Scientist: An arginine stands out at this site, ending a greasy valine-leucine-leucine stretch on one strand of the target, a DUF1349 domain-containing protein from Nonomuraea.

The target sequence is MLSWSTQNAELFRDTNTASVLLRDAPEGDYTVEAKLRFAPAQGNQQAGILLYENDDRYFKLAHSALPLSRGDGAVLRTSEFAKEGERPTTTPPVSDANGAMFGGPAAETMWLRLSYHHDTANDESEVRAATSGDGEHWVRNGVWTLPAKDPLRIGLFSMNTAGAVAGFDYVRTYRH

The starting minibinder is MIKELYFVDEDGEEYVVEYDSDEFEKLKPGEEITVVLRSKKGEIEIKARKDPNGRLIVRYDDIELIKNVNDKIKLR

Structure prediction before any mutation:
Amino acid sequence: MLSWSTQNAELFRDTNTASVLLRDAPEGDYTVEAKLRFAPAQGNQQAGILLYENDDRYFKLAHSALPLSRGDGAVLRTSEFAKEGERPTTTPPVSDANGAMFGGPAAETMWLRLSYHHDTANDESEVRAATSGDGEHWVRNGVWTLPAKDPLRIGLFSMNTAGAVAGFDYVRTYRH
Amino acid sequence: MIKELYFVDEDGEEYVVEYDSDEFEKLKPGEEITVVLRSKKGEIEIKARKDPNGRLIVRYDDIELIKNVNDKIKLR
């Protein structure tokens, strides 16, 4: 098990100071699965898994604490499936290069999956997210794509407001 | 001053990277320094580099750590 405290740093657009632990992905299609124990309590604390080319091109699946607008520090714990792509050089870009899908309440123990497929017809990385509260029954959290470029690597992160501890009980990769 | 960065791989193997923080602070983005990687198998010298955001990047085998040098990763 890896224990990783959140940090006062982030990985988002032009602010890319958070630590990331990466390893090479297998060739072909695969699914990465993590079992995460995490109880974030302060706004934007998050931890999870990445499929990562660089700071400007990645897919992220996180247990995230979204700040509520009440102003009392309350958060909504949720699953966040996001991507970042290169920003268009023309304005106004409608940013399908950046986006987040939120998947309802997260549990202190949860399982995260990202499944990679190379869509050869469109030359895209196609990534599917799923989450589970019991490791057996899965919610499908959505699909993001990015144009294929350099290989994605499998990553872990624990970031934003310091003070929460993410426990990764395991990270497993299943080749297809 | 010598500082240490800690990380683990997915099998739970522990690694420590020792680097000279004064030398690292002087690096421009893209420049490299020699650091020491310690594990159960001993010590080796490897290269680490500074990225455009001031993070230290070190790779060993198929694992890469991109590290905010003010962040401490706790091992368990």

How do they meet?

Colleague: Every structure and outcome here is computed by a model, not measured. Binder Asp62, Glu64 and Ile66 pair backbone to backbone with target Asp24, Leu22 and Val20. That arginine, target Arg23, forms a salt bridge with binder Glu10. This design is our reference until a candidate beats it.

Scientist: Does Asn68→Asp, in a binder loop, retain the reference's binding?

Colleague: It is predicted to fall short. Both residues hydrogen-bond through their backbone to target Ser19, but Asn68 also bonds to the backbone of target Thr17. Aspartate lacks the amide hydrogen donor, which probably explains why that bond disappears.

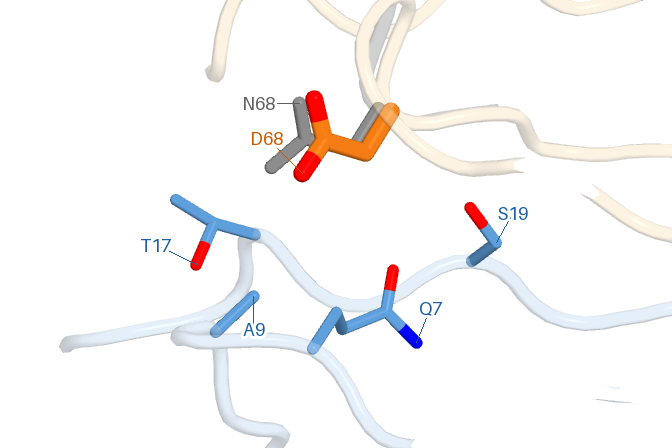
Asn68→Asp near target Thr17 and Ser19, with the old side chain gray, the new one orange and target residues blue. Here and below, any dashes link polar atoms that lie close in one sampled model; the description keeps to bonds found in a majority of the models.

Scientist: Do Phe7→Ile, Glu10→Phe, Ile63→Met and Asn68→Ile make the binder stickier?

Colleague: No, less sticky in the model. Phe10 nestles among target residues including Leu21, Leu156 and Val171, but gives up the Arg23 salt bridge. Ile68 loses the Thr17 hydrogen bond, Ile7 loses a faint touch on target Leu21, and Met63 only grazes the target. The added greasy contact apparently cannot cover the combined losses.

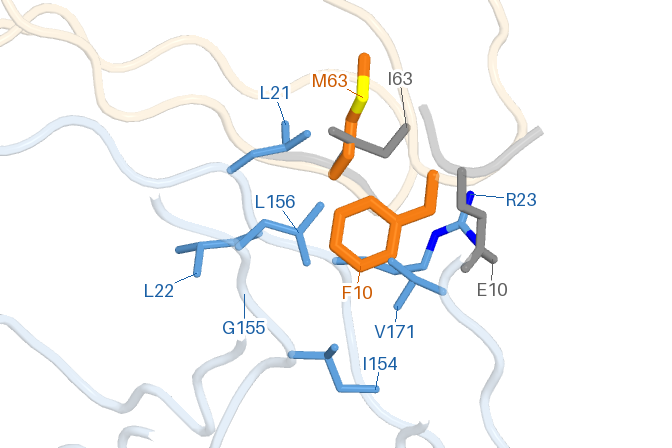
Glu10→Phe and Ile63→Met beside target Leu21, Leu22, Arg23, Leu156 and Val171.

Scientist: Is affinity likely to rise or fall with Glu10→Asp, Arg55→Glu, Asp62→His and Ile66→Trp?

Colleague: It is predicted to fall sharply, and the model cannot place the binder reliably. In the reference, binder Arg55 reaches from its strand to the backbone of target Asn16 and Ala18 and pairs with target Asp55, so glutamate would bring like charges together. Tryptophan may also crowd Ile66's spot against target Leu22 and Tyr52. Neither suspicion is tested alone.

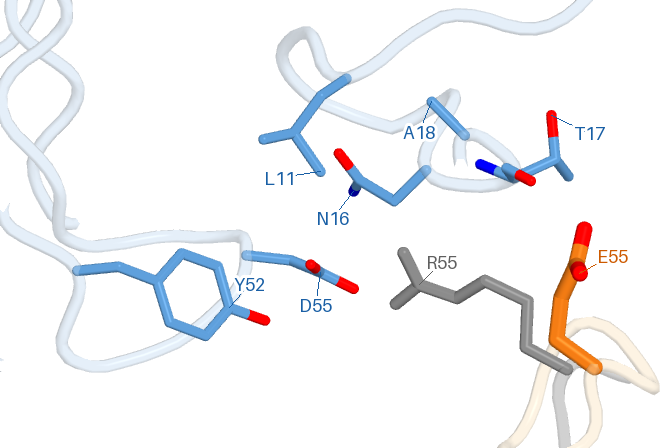
Arg55→Glu laid onto the reference pose, near target Asn16, Ala18 and Asp55.

Scientist: Is the Asn53→His candidate predicted to bind more strongly?

Colleague: No, it appears comparable, so the reference stays. This binder loop position still rests against target Asn16 but loses a hydrogen bond to its backbone, suggesting that bond is dispensable.

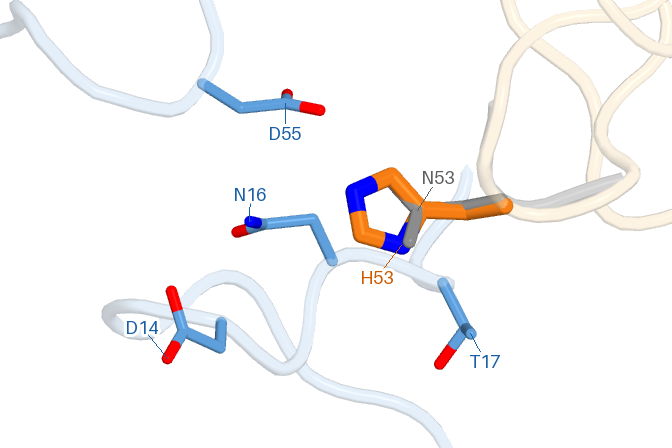
Asn53→His beside target Asp14 and Asn16.

Scientist: How do Glu10→Lys, Asn53→Pro, Glu64→Ala and Lys67→His measure up to the reference?

Colleague: Predicted binding falls far short, with no dependable docking. Lys10 would face target Arg23 with a like charge, and Ala64 cannot keep glutamate's salt bridge to target Arg153. Those look costlier than replacing Lys67, which only brushes target Ser19, though the proline could contribute too.

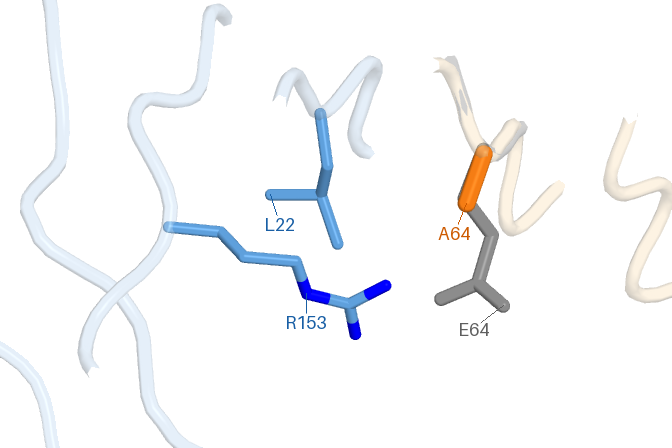
Glu64→Ala beside target Leu22 and Arg153.

Scientist: Is the binder stickier with Arg55→Lys, Arg59→Phe, Glu64→Leu and Lys67→Ala?

Colleague: No, it is modelled as far less sticky. Lys55 keeps arginine's hydrogen bonds and salt bridge but leaves target Thr17, and Ala67 changes little. Phe59 drops a salt bridge to target Asp24, while Leu64 keeps its backbone pairing but trades the Arg153 salt bridge for simple packing. Binder Asp62 also lets go of Asp24, so that end of the strand pairing seems to loosen.

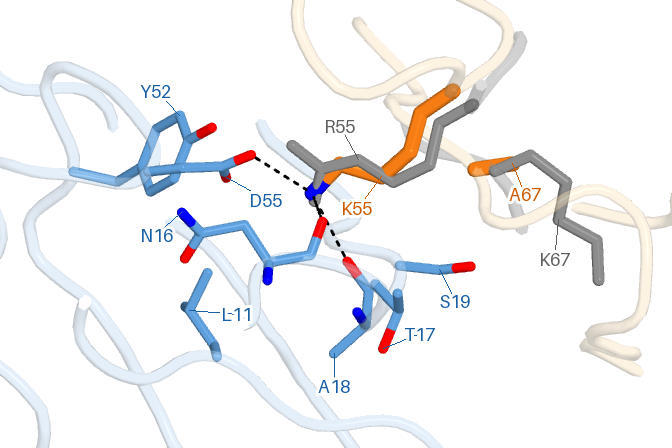
Arg55→Lys and Lys67→Ala near target Asn16, Thr17, Ala18, Ser19 and Asp55.

Scientist: Would Glu10→Lys, Glu64→Lys, Leu65→Ile and Lys74→Arg gain or lose affinity?

Colleague: A large loss is expected, and no trustworthy complex emerges. Binder Leu65 and Lys74 hardly engage the target. The likelier trouble is that the glutamates paired with target Arg23 and Arg153 both turn positive, replacing attraction with repulsion.

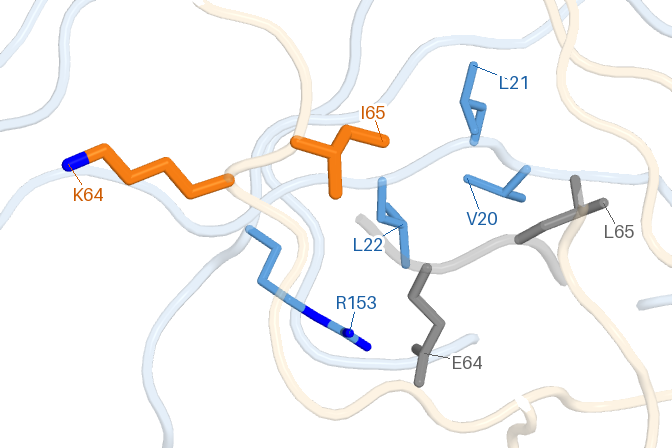
Glu64→Lys and Leu65→Ile laid onto the reference pose, near target Val20, Leu21, Leu22 and Arg153.

Scientist: Do Val8→Leu, Arg55→Gln, Ile63→Leu and Asn68→Thr strengthen predicted binding?

Colleague: No, it appears much weaker, with the binder's placement uncertain. Neutral Gln55 cannot form a salt bridge with target Asp55, and the shorter Thr68 may miss the Thr17 backbone. Leu8 also adds bulk by target Leu2. The blame cannot be divided among them.

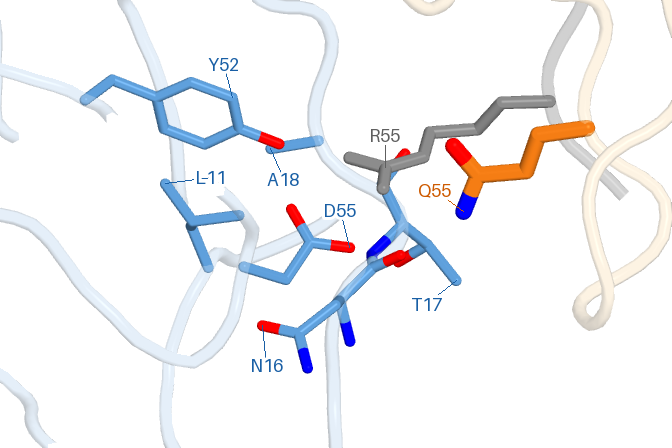
Arg55→Gln laid onto the reference pose, near target Asn16, Thr17, Ala18 and Asp55.

Scientist: Does Ile63→Leu alone retain, exceed or fall short of the reference's binding?

Colleague: It retains it in the prediction, and the reference stands. On the binder's pairing strand, isoleucine only skims target Leu21 through Arg23, whereas leucine settles against Arg23. That closer fit brings no clear benefit by itself.

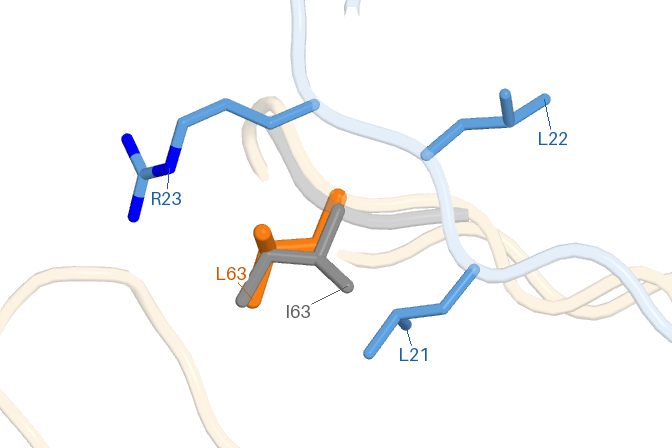
Ile63→Leu beside target Leu21, Leu22 and Arg23.

Scientist: Do Asn53→His, Ile63→Leu, Lys72→Pro and Ile73→Val together make it stickier?

Colleague: Yes, stickier in the model, and this candidate becomes the reference. His53 and Leu63 sit as they did singly, Val73 keeps isoleucine's contact with target Trp4, and binder Asp9 gains a salt bridge to Arg23. Pro72, like the lysine, has no lasting target contact but may stiffen its loop. Since the first two mutations are neutral alone, the gain may come from the other two or from the combination.

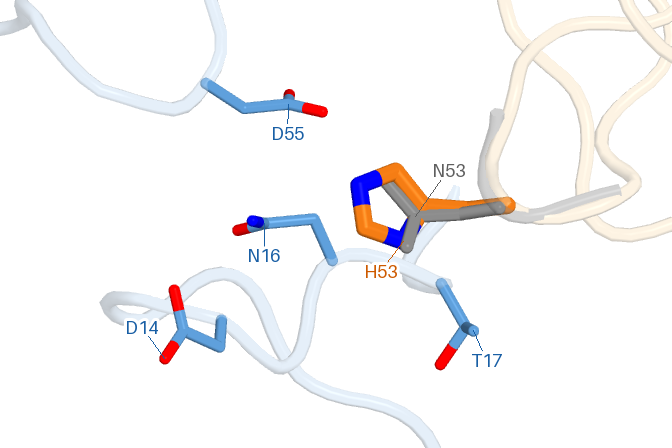
Asn53→His near target Asp14, Asn16, Thr17 and Asp55.

Scientist: Which way does affinity go with His53→Lys, Asp62→Gly, Lys67→Gln and Lys74→Leu?

Colleague: It is predicted to drop. Lys53 adds a hydrogen bond to the backbone of target Asp14, and binder positions 67 and 74 remain marginal. Gly62 keeps the backbone bond to Asp24 but loses the packing and Arg23 salt bridge that aspartate makes in this reference. Asp9's bridge goes too, so weaker engagement of Arg23 is a plausible cause.

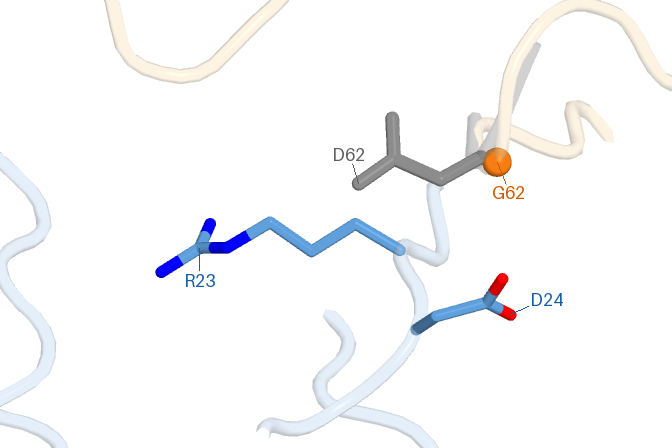
Asp62→Gly beside target Arg23 and Asp24.

Scientist: Is tighter binding predicted for Asp11→Leu, Asp62→Ile, Glu64→Arg and Pro72→Ser?

Colleague: No, it appears far weaker, and the model finds no convincing arrangement. Leu11 and Ile62 remove negative charge near target Arg23, Arg64 would confront target Arg153, and Ser72 may relax the loop. Charge mismatch is a reasonable guess, though nothing isolates it.

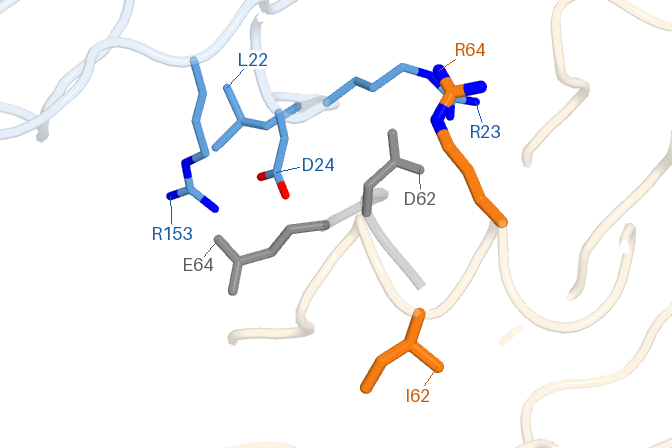
Asp62→Ile and Glu64→Arg laid onto the reference pose, near target Leu22, Arg23, Asp24 and Arg153.

Scientist: Does Leu75→Tyr, in the binder's tail, match the reference?

Colleague: Its predicted binding falls short. Leucine has no persistent contact, while tyrosine leans on target Ser3, but binder Asp9 loses its bridge to Arg23. Perhaps accommodating the ring shifts the binder unfavorably.

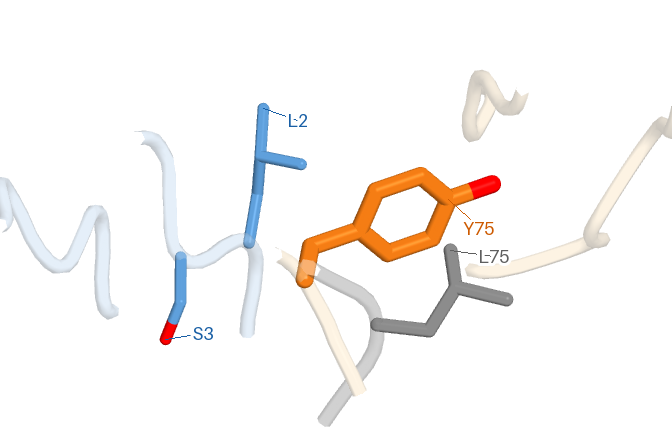
Leu75→Tyr beside target Leu2 and Ser3.

Scientist: Does Val8→Ala make the binder stickier?

Colleague: Yes, the model makes it stickier, and it becomes the reference. On the binder's first strand, valine and alanine both just graze target Leu2 and Leu21, so the contacts don't explain the gain. A smaller side chain may let neighboring residues settle better.

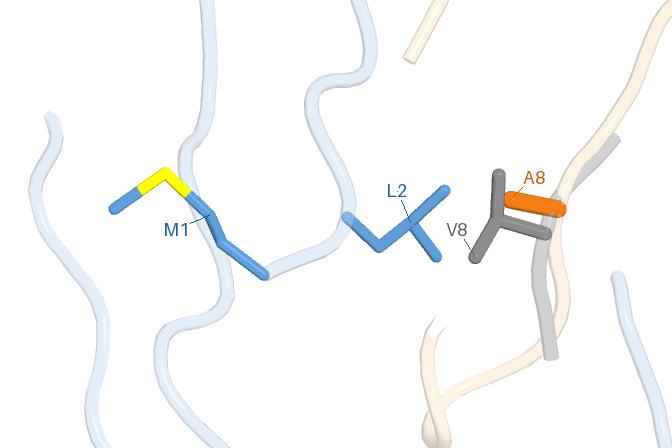
Val8→Ala beside target Met1 and Leu2.

Scientist: Are Ala8→Val, Leu63→Ile, Lys67→Asn and Val73→Ile likely to gain affinity?

Colleague: They are predicted to lose it. Val8 meets target Leu2, Ile73 meets target Trp4 and Ser19, and Asn67 stays peripheral. However, Ile63 and binder Phe7 both come away from target Leu21, and Asp62 no longer lies against Arg23. Three of these mutations restore starting residues, including the valine that alanine outperforms.

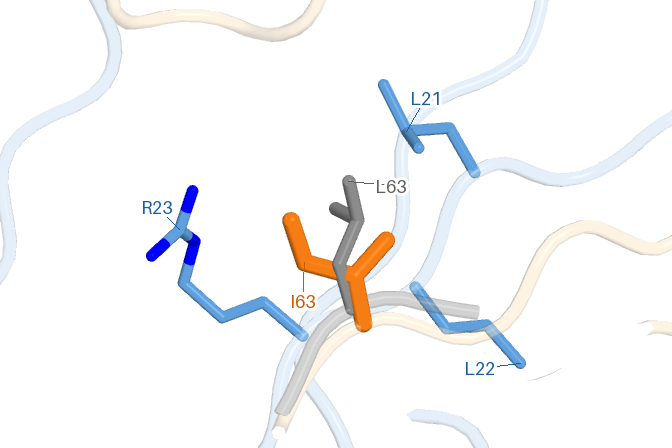
Leu63→Ile beside target Leu21, Leu22 and Arg23.

Scientist: With Ala8 in place, is Leu75→Tyr predicted to bind more strongly?

Colleague: No, it appears to bind more weakly. Leucine brushes target Ser3, and tyrosine now lies against target Trp4. No contact loss explains this, but in both backgrounds the ring adds contact and fares worse, suggesting it suits the tail poorly.

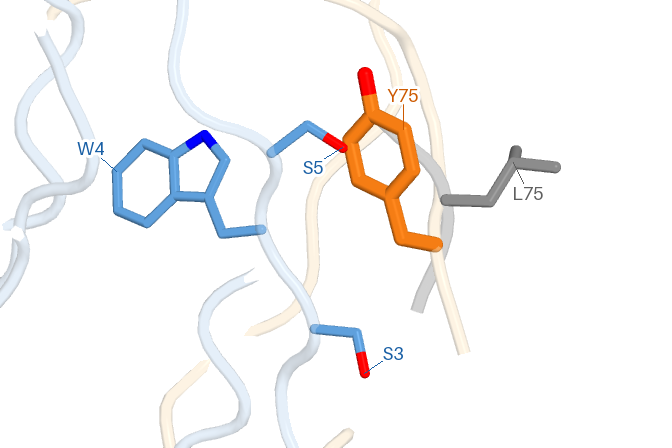
Leu75→Tyr beside target Ser3, Trp4 and Ser5.

Scientist: Does Asp71→Ser hold on to the reference's binding?

Colleague: It is predicted to fall short. In this binder loop, aspartate sits against target Gln7, which the shorter, uncharged serine scarcely reaches. That lost contact probably accounts for the drop.

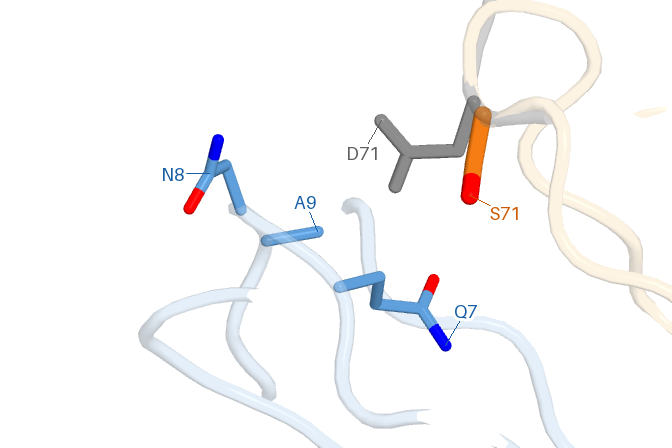
Asp71→Ser beside target Gln7, Asn8 and Ala9.

Scientist: Which design comes out best overall?

Colleague: The one carrying Val8→Ala, Asn53→His, Ile63→Leu, Lys72→Pro and Ile73→Val. It is predicted to bind better than the start, with a confidently modelled interface.

Its sequence is MIKELYFADEDGEEYVVEYDSDEFEKLKPGEEITVVLRSKKGEIEIKARKDPHGRLIVRYDDLELIKNVNDPVKLR

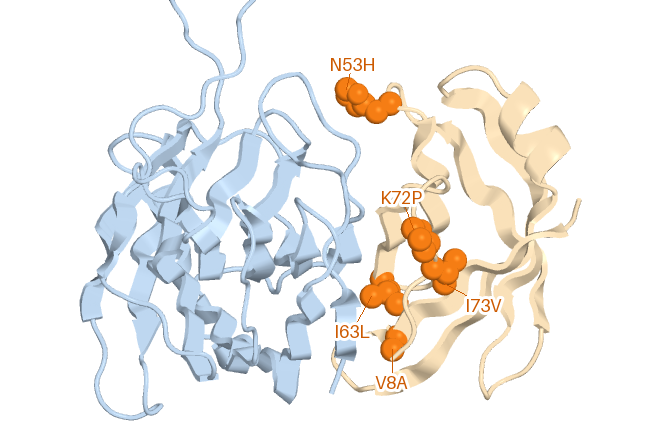
The final complex, with the target pale blue, the binder pale orange and side chains that differ from the start as orange spheres.

Scientist: So what does this target want from a binder?

Colleague: The predictions favor backbone pairing from binder positions 62, 64 and 66 along target Val20 to Asp24. Hydrophobic side chains flank it, with Phe7 and Leu63 on target Leu21, and Ile66 on target Leu22 and Tyr52.

They also favor matched charges: binder Asp9, Glu10 and Asp62 around target Arg23, Glu64 for target Arg153, and arginines at binder positions 55 and 59 for target Asp55 and Asp24. That evidence comes from grouped mutations, so each pair's share is uncertain.

Single mutations support a small residue at binder position 8, asparagine's hydrogen donor at 68 and aspartate at 71. Avoid tyrosine at 75, positive charges facing the target's arginines, and trading salt bridges for greasy contact.